# Shaping a Minibinder to an Acyltransferase Surface

The surface covered by this binder was largely hydrophobic, formed by helices rich in leucine, isoleucine and aromatic residues. Neighbouring strands and loops added more nonpolar side chains, along with positively charged arginine and lysine. It belonged to the target, 1-acyl-sn-glycerol-3-phosphate acyltransferase from Actinomycetota. The 65-residue minibinder met it with two helices and a C-terminal loop.

Target sequence: MSTSIADESVSPEEWTEAVSERRGWKLYQTVRLILRPLRWWARVQSKGLEYLPATGPALIVSNHDSWLDPLAMIEVMMWKKRQLRFLAKHTLWKFRPLAWIMDQAAQIPIRRGEGDTGALDAAAEAAGRGEMIGIFPEGTLSRGTVLRARKGVSRLARACPGVPVVLVAVTGSSDLKRFPKRPQVTVEFFEPAGGQMGTDEDPQEFSQRLLDEIRTKAPRTR

Starting binder sequence: SEEDDKNHEREIMEAKEFLKKFKKFFKRDVGEATGDPDNEELDKAIDKLFDAMFLLFVYFQFAPF

Co-folded model of the target and the binder:
Amino acid sequence: MSTSIADESVSPEEWTEAVSERRGWKLYQTVRLILRPLRWWARVQSKGLEYLPATGPALIVSNHDSWLDPLAMIEVMMWKKRQLRFLAKHTLWKFRPLAWIMDQAAQIPIRRGEGDTGALDAAAEAAGRGEMIGIFPEGTLSRGTVLRARKGVSRLARACPGVPVVLVAVTGSSDLKRFPKRPQVTVEFFEPAGGQMGTDEDPQEFSQRLLDEIRTKAPRTR
Amino acid sequence: SEEDDKNHEREIMEAKEFLKKFKKFFKRDVGEATGDPDNEELDKAIDKLFDAMFLLFVYFQFAPF
């Protein structure tokens, strides 16, 4: 029988979080250094940071309107000293400077498309270590078009039982098209109003209701 | 999928074009702030910084699951 402190969040998660933070700290400080010109130029702000867990894992689900979005999310989460990890296609290790950085951060390579089961296992292991995993339900940049939610979000949530989904709405990042005007980027965290994934909930319906909530706060732009 | 590959290619190209403009803009500002607009060593450092930034953008374009 597990301890009364709820084994999910105390002993292994605390140990895993400490190790994970130590291993990834060098990368994330390097990333922030590399992004210093962008951090100087872009104006990034946040709302709802209290919904980001201070400890323990979470699945971070966000819209994707601009290639700035994951970078803004990483920056804002670093304000709370949380490291956001994405599952990365294994071919990225072919680029030697990037491969070195990813190895320093103990990133997990996956074979997209062929290794769906392997990717889910890797994500579940990372969440079991207390890591935060980022995913975009649209799978790609929306570019102002209506995209359907993909099942990847629901598959990941099912593979990580007990790990909360936290939603993110990123707005203002498409202002890159108005260079040299500075974009005003807002990263807003919130909880799914319909709750976490239901036991019998259809995976497509779950992914879509999360995306609908996100798109209420972050309407599609061009 | 094929549509995803096309979208990723467009994202990479857009990031590349933005970074070209932003690097030129950034070099101009650094040159003004330092009073040394023709510093070759600094220009090379800025080039490497922006190359690293591009690699981060490529990384995050392949992150969605």
């Amino acid at each position: 029988m597990s301890t009364s402190i709820a084994d999910e969040s105390v002993s292994p998660e605390e140990w895993t979080e400490a190790v994970s933070e130590r291993r990834g700290w060098k990368l994330y400080q390097t990333v922030r250094l590399i992004l210093r010109p962008l951090r100087w130029w872009a104006r990034v702000q946040s709302k709802g940071l209290e919904y980001l867990p201070a400890t323990g894992p979470a699945l971070i689900v966000s819209n994707h309107d601009s290639w700035l979005d994951p970078l803004a999310m990483i920056e804002v989460m670093m304000w709370k000293k949380r490291q956001l990890r994405f599952l990365a296609k294994h071919t990225l290790w072919k680029f030697r400077p990037l491969a070195w950085i990813m190895d320093q951060a103990a990133q997990i390579p996956i074979r997209r498309g062929e290794g769906d089961t392997g990717a889910l296992d890797a994500a579940a292991e990372a969440a079991g270590r207390g890591e935060m995993i980022g995913i975009f339900p649209e799978g790609t940049l929306s570019r102002g078009t209506v995209l359907r939610a993909r099942k990847g979000v629901s598959r990941l949530a099912r593979a990580c039982p007990g790990v909360p989904v936290v939603l993110v709405a990123v707005t203002g990042s498409s202002d890159l098209k108005r260079f040299p005007k500075r974009p005003q980027v807002t990263v807003e965290f919130f909880e799914p109003a319909g709750g976490q994934m239901g036991t019998d909930e259809d995976p497509q319906e779950f992914s879509q209701r999360l995306l609908d909530e996100i798109r209420t706060k972050a309407p599609r732009t061009r | 999928s094929e549509e995803d590959d096309k979208n990723h290619e467009r994202e990479i190209m857009e990031a590349k074009e933005f970074l070209k403009k932003f690097k030129k803009f950034f070099k101009r500002d650094v040159g003004e702030a330092t009073g040394d607009p023709d510093n070759e060593e600094l220009d090379k450092a800025i080039d490497k910084l922006f190359d690293a930034m591009f690699l981060l953008f490529v990384y995050f374009q392949f992150a969605p699951f």

All structures and binding outcomes here were computed, and none was measured in an experiment. Each round compared a variant with the parent sequence, meaning the best design up to that point.

## Round 1: Phe22 to Leu

Phe22, in the binder's first helix, lay against the target's Pro37, Leu38, Trp41 and Phe179. When it was changed to Leu, predicted binding went down, and the parent sequence was kept.

The variant could not be placed reliably on the target. Leucine is hydrophobic but smaller, so this patch probably needed the broad face of the ring.

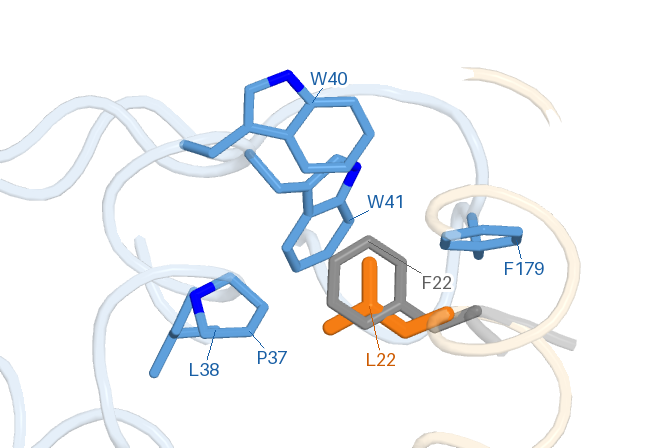
Phe22 to Leu, with the old side chain in gray, the new one in orange, and target residues Pro37, Leu38, Trp40, Trp41 and Phe179 in blue. Dashes in these pictures mark polar contacts in a single prediction; only those that persist from model to model count as bonds in the text.

## Round 2: Phe50 to Tyr

Phe50, in the binder's second helix, touched the target's Pro37. Against the parent sequence, Phe50 to Tyr was predicted to be far weaker, and it was dropped.

No dependable complex emerged. Burying the added hydroxyl may have been costly, but the old contact alone did not explain so large an effect.

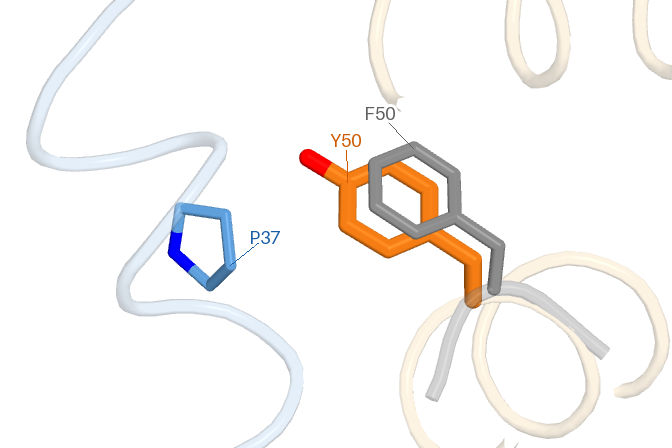
Phe50 to Tyr beside the target's Pro37.

## Round 3: Phe62 to Pro

Phe62, in the binder's terminal loop, only grazed the target's Leu87, Ala88 and Arg112. The complex with the Phe62 to Pro variant was computed to be far tighter, and this variant became the parent sequence.

Pro62 settled against the target's Pro70, Phe86 and Phe136. Elsewhere, binder Asp5 gained a salt bridge to target Arg112, and binder Gln61 a hydrogen bond to the backbone of target Trp67. Binder Phe60 exchanged target Phe86 for Val31, while binder Phe50 left target Pro37. Proline restricts the backbone and may have held the loop in a better-fitting shape.

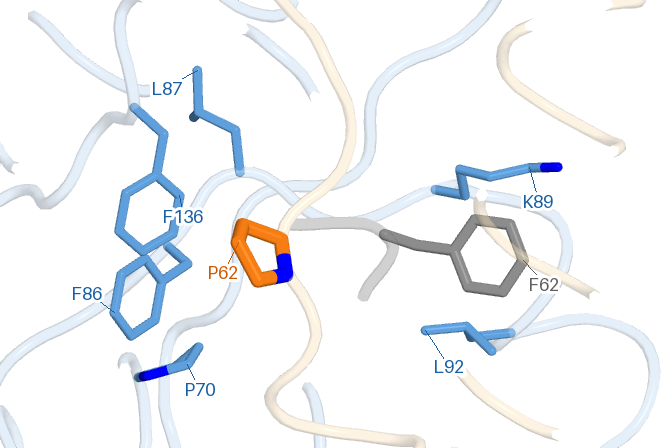
Phe62 to Pro with target residues including Pro70, Phe86 and Phe136.

## Round 4: Glu14 to Ile and Lys21 to Phe

In the first helix, Glu14 formed a salt bridge with target Arg143, and Lys21 rested on target Phe179. With the binder taking on Ile and Phe respectively, its engagement was expected to be severely impaired, so neither was kept.

The variant's position on the target was uncertain. Losing the salt bridge was a plausible cause, although the mutations were not tested separately.

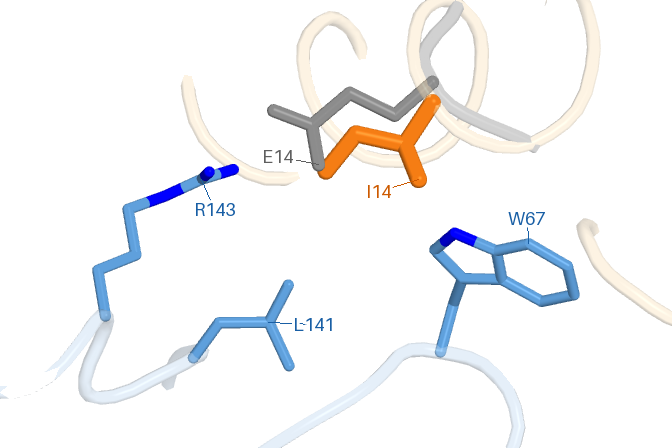
Glu14 to Ile, overlaid on the parent pose, near target residues Trp67, Leu141 and Arg143.

## Round 5: Phe18 to Trp

Phe18, in the first helix, sat among the target's Leu38, Trp41, Trp67, Leu176 and Phe179. Its mutation to Trp was evaluated, and the predicted effect was roughly neutral, leaving the parent sequence in place.

Trp18 kept those neighbours and added a hydrogen bond to the backbone of Leu176, while binder Glu11 gained one to target Thr140. The site appeared to accept either aromatic ring. New hydrogen bonds often bring little because they replace bonds to water.

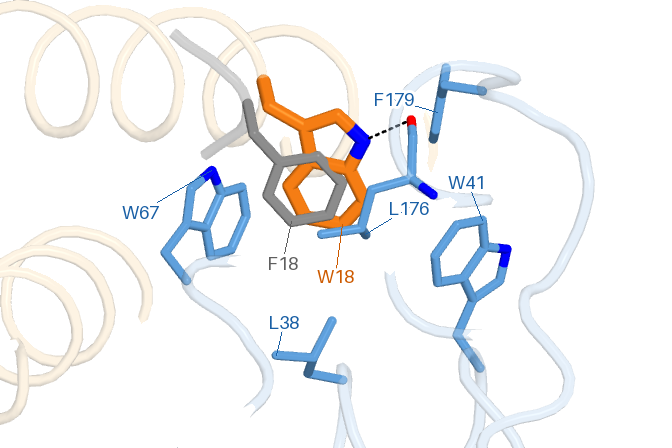
Phe18 to Trp among target residues Leu38, Trp41, Trp67, Leu176 and Phe179.

## Round 6: Tyr59 to Arg and Phe60 to Asp

At the end of the second helix, Tyr59 contacted target Leu98 and Met102, while Phe60 met target Val31, Leu71, Ile74, Ala105 and Gln107. Once Arg and Asp replaced them, the binder was predicted to hold far more loosely, and the pair was discarded.

The new contacts could not be established. Putting charges into mostly nonpolar surroundings was the likely problem, though either mutation could have dominated.

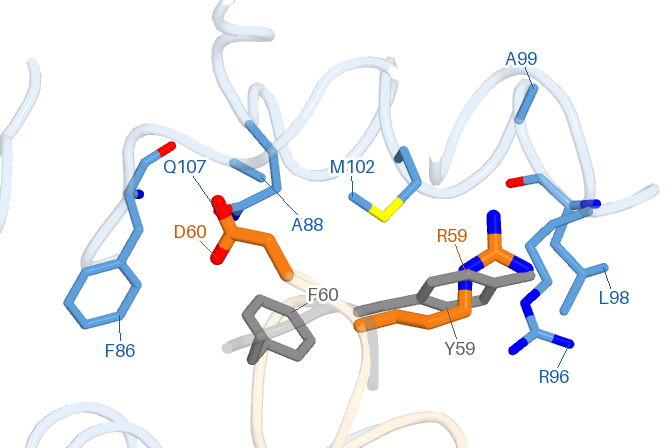
Tyr59 to Arg and Phe60 to Asp, overlaid on the parent pose, with target residues including Phe86, Leu98, Met102 and Gln107.

## Round 7: Arg10 to Trp and Phe22 to Ile

Arg10, in the first helix, lay against the like-charged target Arg143, and binder Phe22 touched target Pro37, Leu38, Trp40, Trp41 and Phe179. When they became Trp and Ile, computed binding fell sharply, and the parent sequence stood.

There was no trustworthy model of the complex. The result agreed with the apparent need for a ring at position 22 in round 1, but Trp10 may also have contributed.

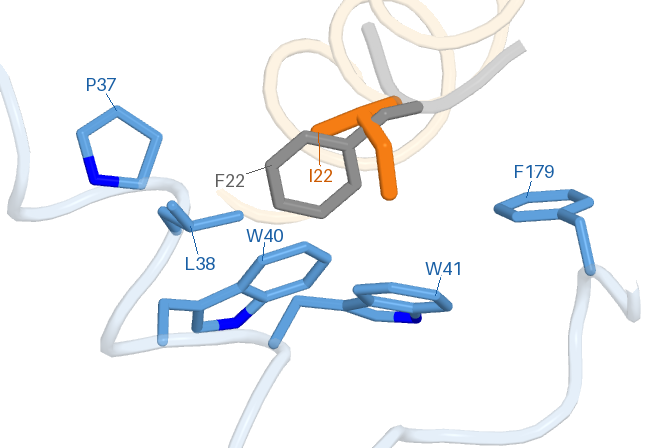
Phe22 to Ile with target residues Pro37, Leu38, Trp40, Trp41 and Phe179.

## Round 8: Ala15 to Leu and Phe60 to Asn

Ala15, in the first helix, faced target Trp67, while binder Phe60 occupied the site around target Val31, Leu71 and Ile74. Compared with the parent sequence, Ala15 to Leu with Phe60 to Asn was predicted to be much weaker and was set aside.

The binding geometry remained unresolved. As in round 6, a polar residue at position 60 probably gave up hydrophobic packing, although Leu15 might also have crowded Trp67.

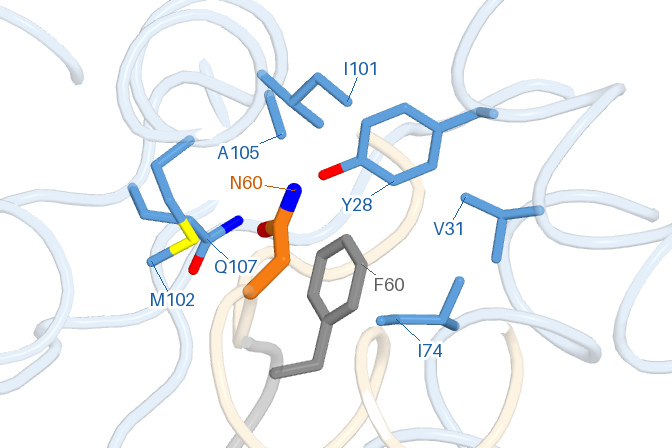
Phe60 to Asn, overlaid on the parent pose, with target residues including Tyr28, Val31, Ile74 and Ala105.

## Round 9: Glu11 to Thr and Tyr59 to Ala

Glu11, in the first helix, leaned on target Leu141 and hydrogen-bonded to its backbone, while binder Tyr59 touched target Leu98 and Met102. The complex carrying Glu11 to Thr and Tyr59 to Ala was modelled as tighter, and both mutations entered the parent sequence.

Thr11 contacted target Trp67 and hydrogen-bonded to target Arg143, whereas Ala59 hardly reached the target. Binder Asn7 gained hydrogen bonds with target Thr140, Leu141 and Arg143, and the binder's terminal loop lost some packing. The shorter Thr11 may have let this polar network form, but neither mutation could be credited alone. The ring at position 59 was dispensable in this setting.

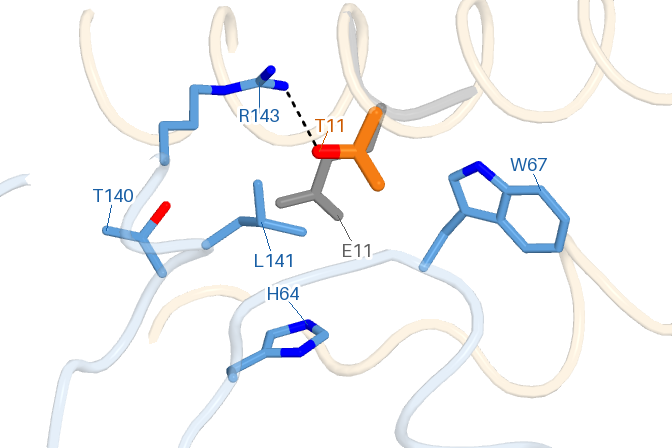
Glu11 to Thr with target residues His64, Trp67, Thr140, Leu141 and Arg143.

## Round 10: Leu56 to Val and Phe57 to Val

In the second helix, Leu56 met target Val31 and Ile34, and Phe57 met target Leu35, Leu38, Trp67 and Leu71. With valine at both positions, the binder's engagement was expected to be enhanced, and the pair was carried forward.

Val56 added target Leu35 to its neighbours, while Val57 retained only Trp67 and Leu71. Binder Leu55 reached target Phe95, but binder Phe18 and Met53 lost touch with target Leu38 and Leu35, respectively. Together, the smaller side chains perhaps let the helix seat more comfortably.

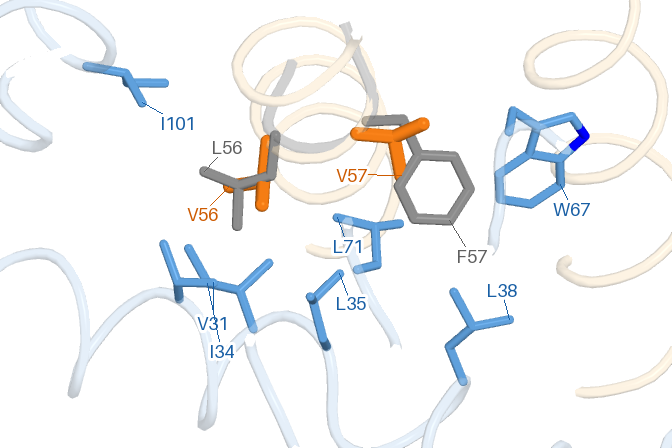
Leu56 to Val and Phe57 to Val with target residues including Val31, Ile34, Leu35, Trp67 and Leu71.

## Round 11: Asp5 to Ser

Asp5, early in the first helix, formed salt bridges with target Lys89 and Arg112. Asp5 to Ser was assessed, and the computed effect was about neutral, so Asp stayed.

Ser5 hydrogen-bonded to Lys89, and binder Phe60 and Pro62 regained target Phe86 and Pro70, respectively. The salt bridges were apparently either modest in value or offset by these gains.

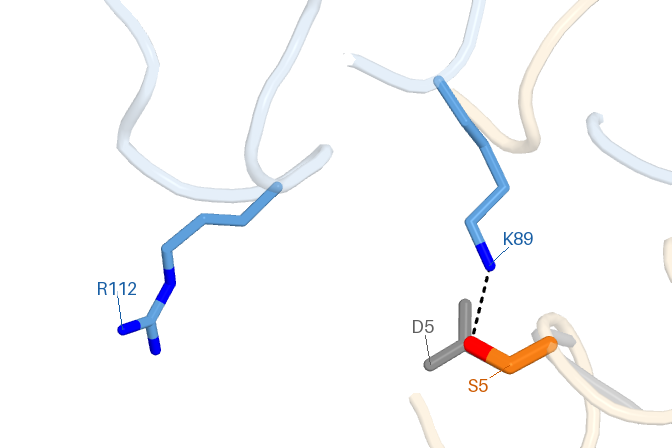
Asp5 to Ser near target residues Lys89 and Arg112.

## Round 12: Asp5 to Glu and Asn7 to Glu

Binder Asp5 paired with target Lys89 and Arg112, while binder Asn7 hydrogen-bonded with target Thr140, Leu141 and Arg143. Once both became Glu, the binder was predicted to bind much as before, and the parent sequence was retained.

Glu5 bridged only to Lys89. Glu7 lay against Thr140 and formed a salt bridge with Arg143, while the binder's terminal loop shed some contacts. The new charge pair may have balanced the losses.

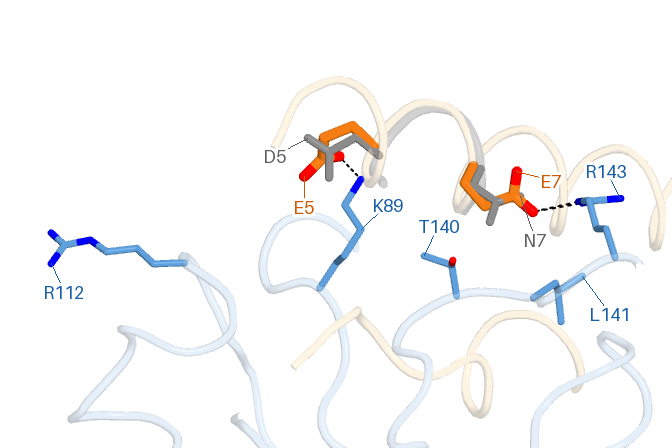
Asp5 to Glu and Asn7 to Glu with target residues Lys89, Arg112, Thr140, Leu141 and Arg143.

## Round 13: His8 to Asp and Val56 to Tyr

His8, in the first helix, touched target Lys89, and binder Val56 touched target Val31, Ile34 and Leu35. When they were changed to Asp and Tyr, predicted binding stayed about level, and neither was kept.

Asp8 gained a salt bridge to Lys89 and a hydrogen bond to target Thr140. Tyr56 left Leu35 but extended to target Leu27, Thr30 and Ile101. Binder Phe65 lost target Asp116 and Ile135, so gains and losses possibly cancelled.

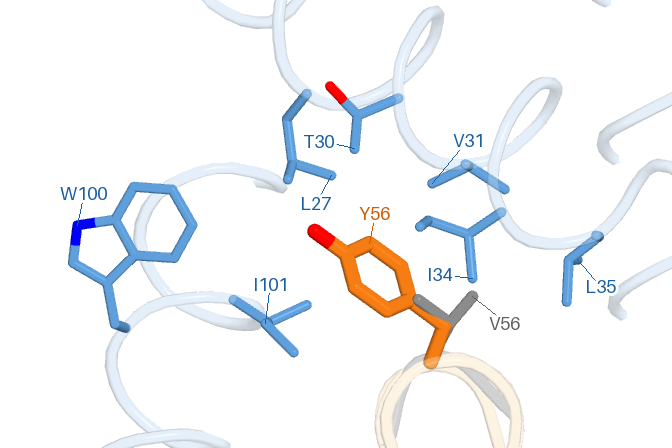
Val56 to Tyr with target residues including Leu27, Thr30, Val31, Ile34 and Ile101.

## Round 14: Asn7 to Asp and Val57 to Ala

Binder Asn7 hydrogen-bonded to the target loop bearing Arg143, and binder Val57 rested on target Trp67 and Leu71. The complex with Asn7 to Asp and Val57 to Ala was modelled as about as tight as that of the parent sequence, which remained unchanged.

Asp7 kept the bond to the backbone of target Leu141 and formed a salt bridge with Arg143. Ala57 touched only Trp67. Both changes may have been mild, or one may have compensated for the other.

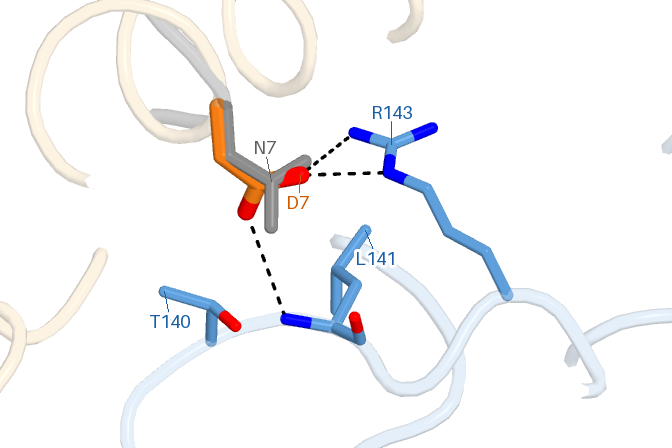
Asn7 to Asp beside target residues Thr140, Leu141 and Arg143.

## Round 15: Phe26 to Val and Val56 to Ala

Phe26, late in the first helix, contacted target Pro37, while binder Val56 met target Val31, Ile34 and Leu35. With the binder taking on Val and Ala respectively, engagement was expected to be roughly preserved, and the parent sequence stood.

Val26 made no lasting target contact, and Ala56 lost Ile34. Binder Met53 picked up that residue and binder Phe18 regained target Leu38, suggesting that other side chains made up the difference.

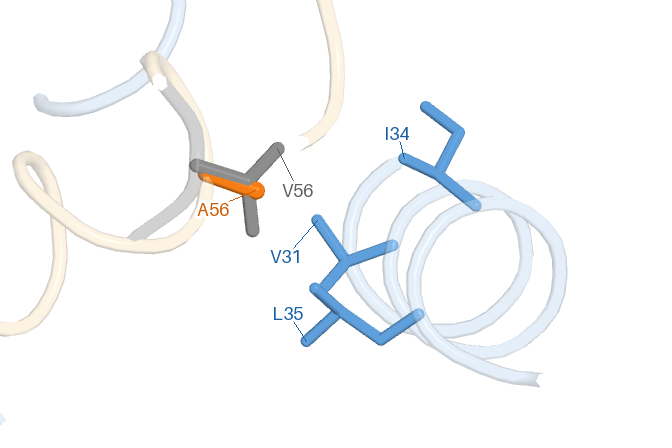
Val56 to Ala with target residues Val31, Ile34 and Leu35.

## The resulting design

The best design came from round 10 and carried Glu11 to Thr, Leu56 to Val, Phe57 to Val, Tyr59 to Ala and Phe62 to Pro. It ranked far above the start in predicted binding, with a confidently modelled interface.

Final binder sequence: SEEDDKNHERTIMEAKEFLKKFKKFFKRDVGEATGDPDNEELDKAIDKLFDAMFLVVVAFQPAPF

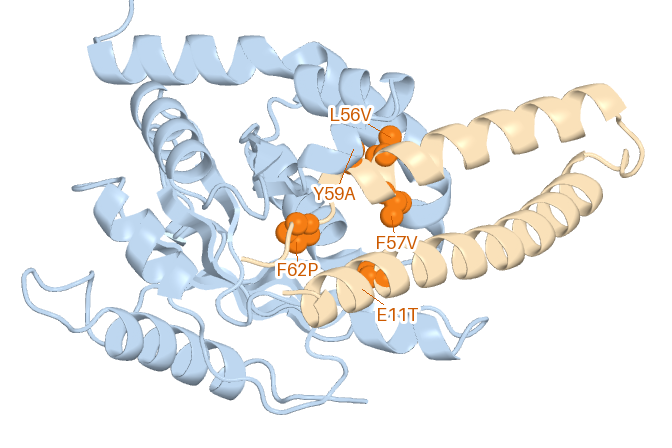
The whole final complex, with the target in pale blue, the binder in pale orange and side chains that differ from the start as orange spheres.

## What this target wanted from a binder

The predictions favored aromatic side chains at binder positions 18 and 22, facing target Trp41 and Phe179, and Phe at position 60, facing target Val31, Leu71 and Ile74. Position 18 accepted Phe or Trp. In the binder's terminal loop, Pro62 gave the clearest gain from a single mutation, and Phe65, never varied, lay among target Leu87, Ile110, Leu120 and Ile135.

Bulk was not favored everywhere. Valines at binder positions 56 and 57 did well together, as did Ala59 with Thr11, and position 56 tolerated Ala or Tyr in paired changes. Polar or acidic residues at binder positions 5, 7 and 8 suited target Lys89 and Arg143, although variants with extra negative charge there brought no clear predicted gain.

The predictions argued against Leu at binder position 22 and Tyr at position 50. Less certainly, because the evidence came from paired mutations, they also disfavored Ile at position 22, a polar residue at position 60, and loss of the salt bridge between binder Glu14 and target Arg143.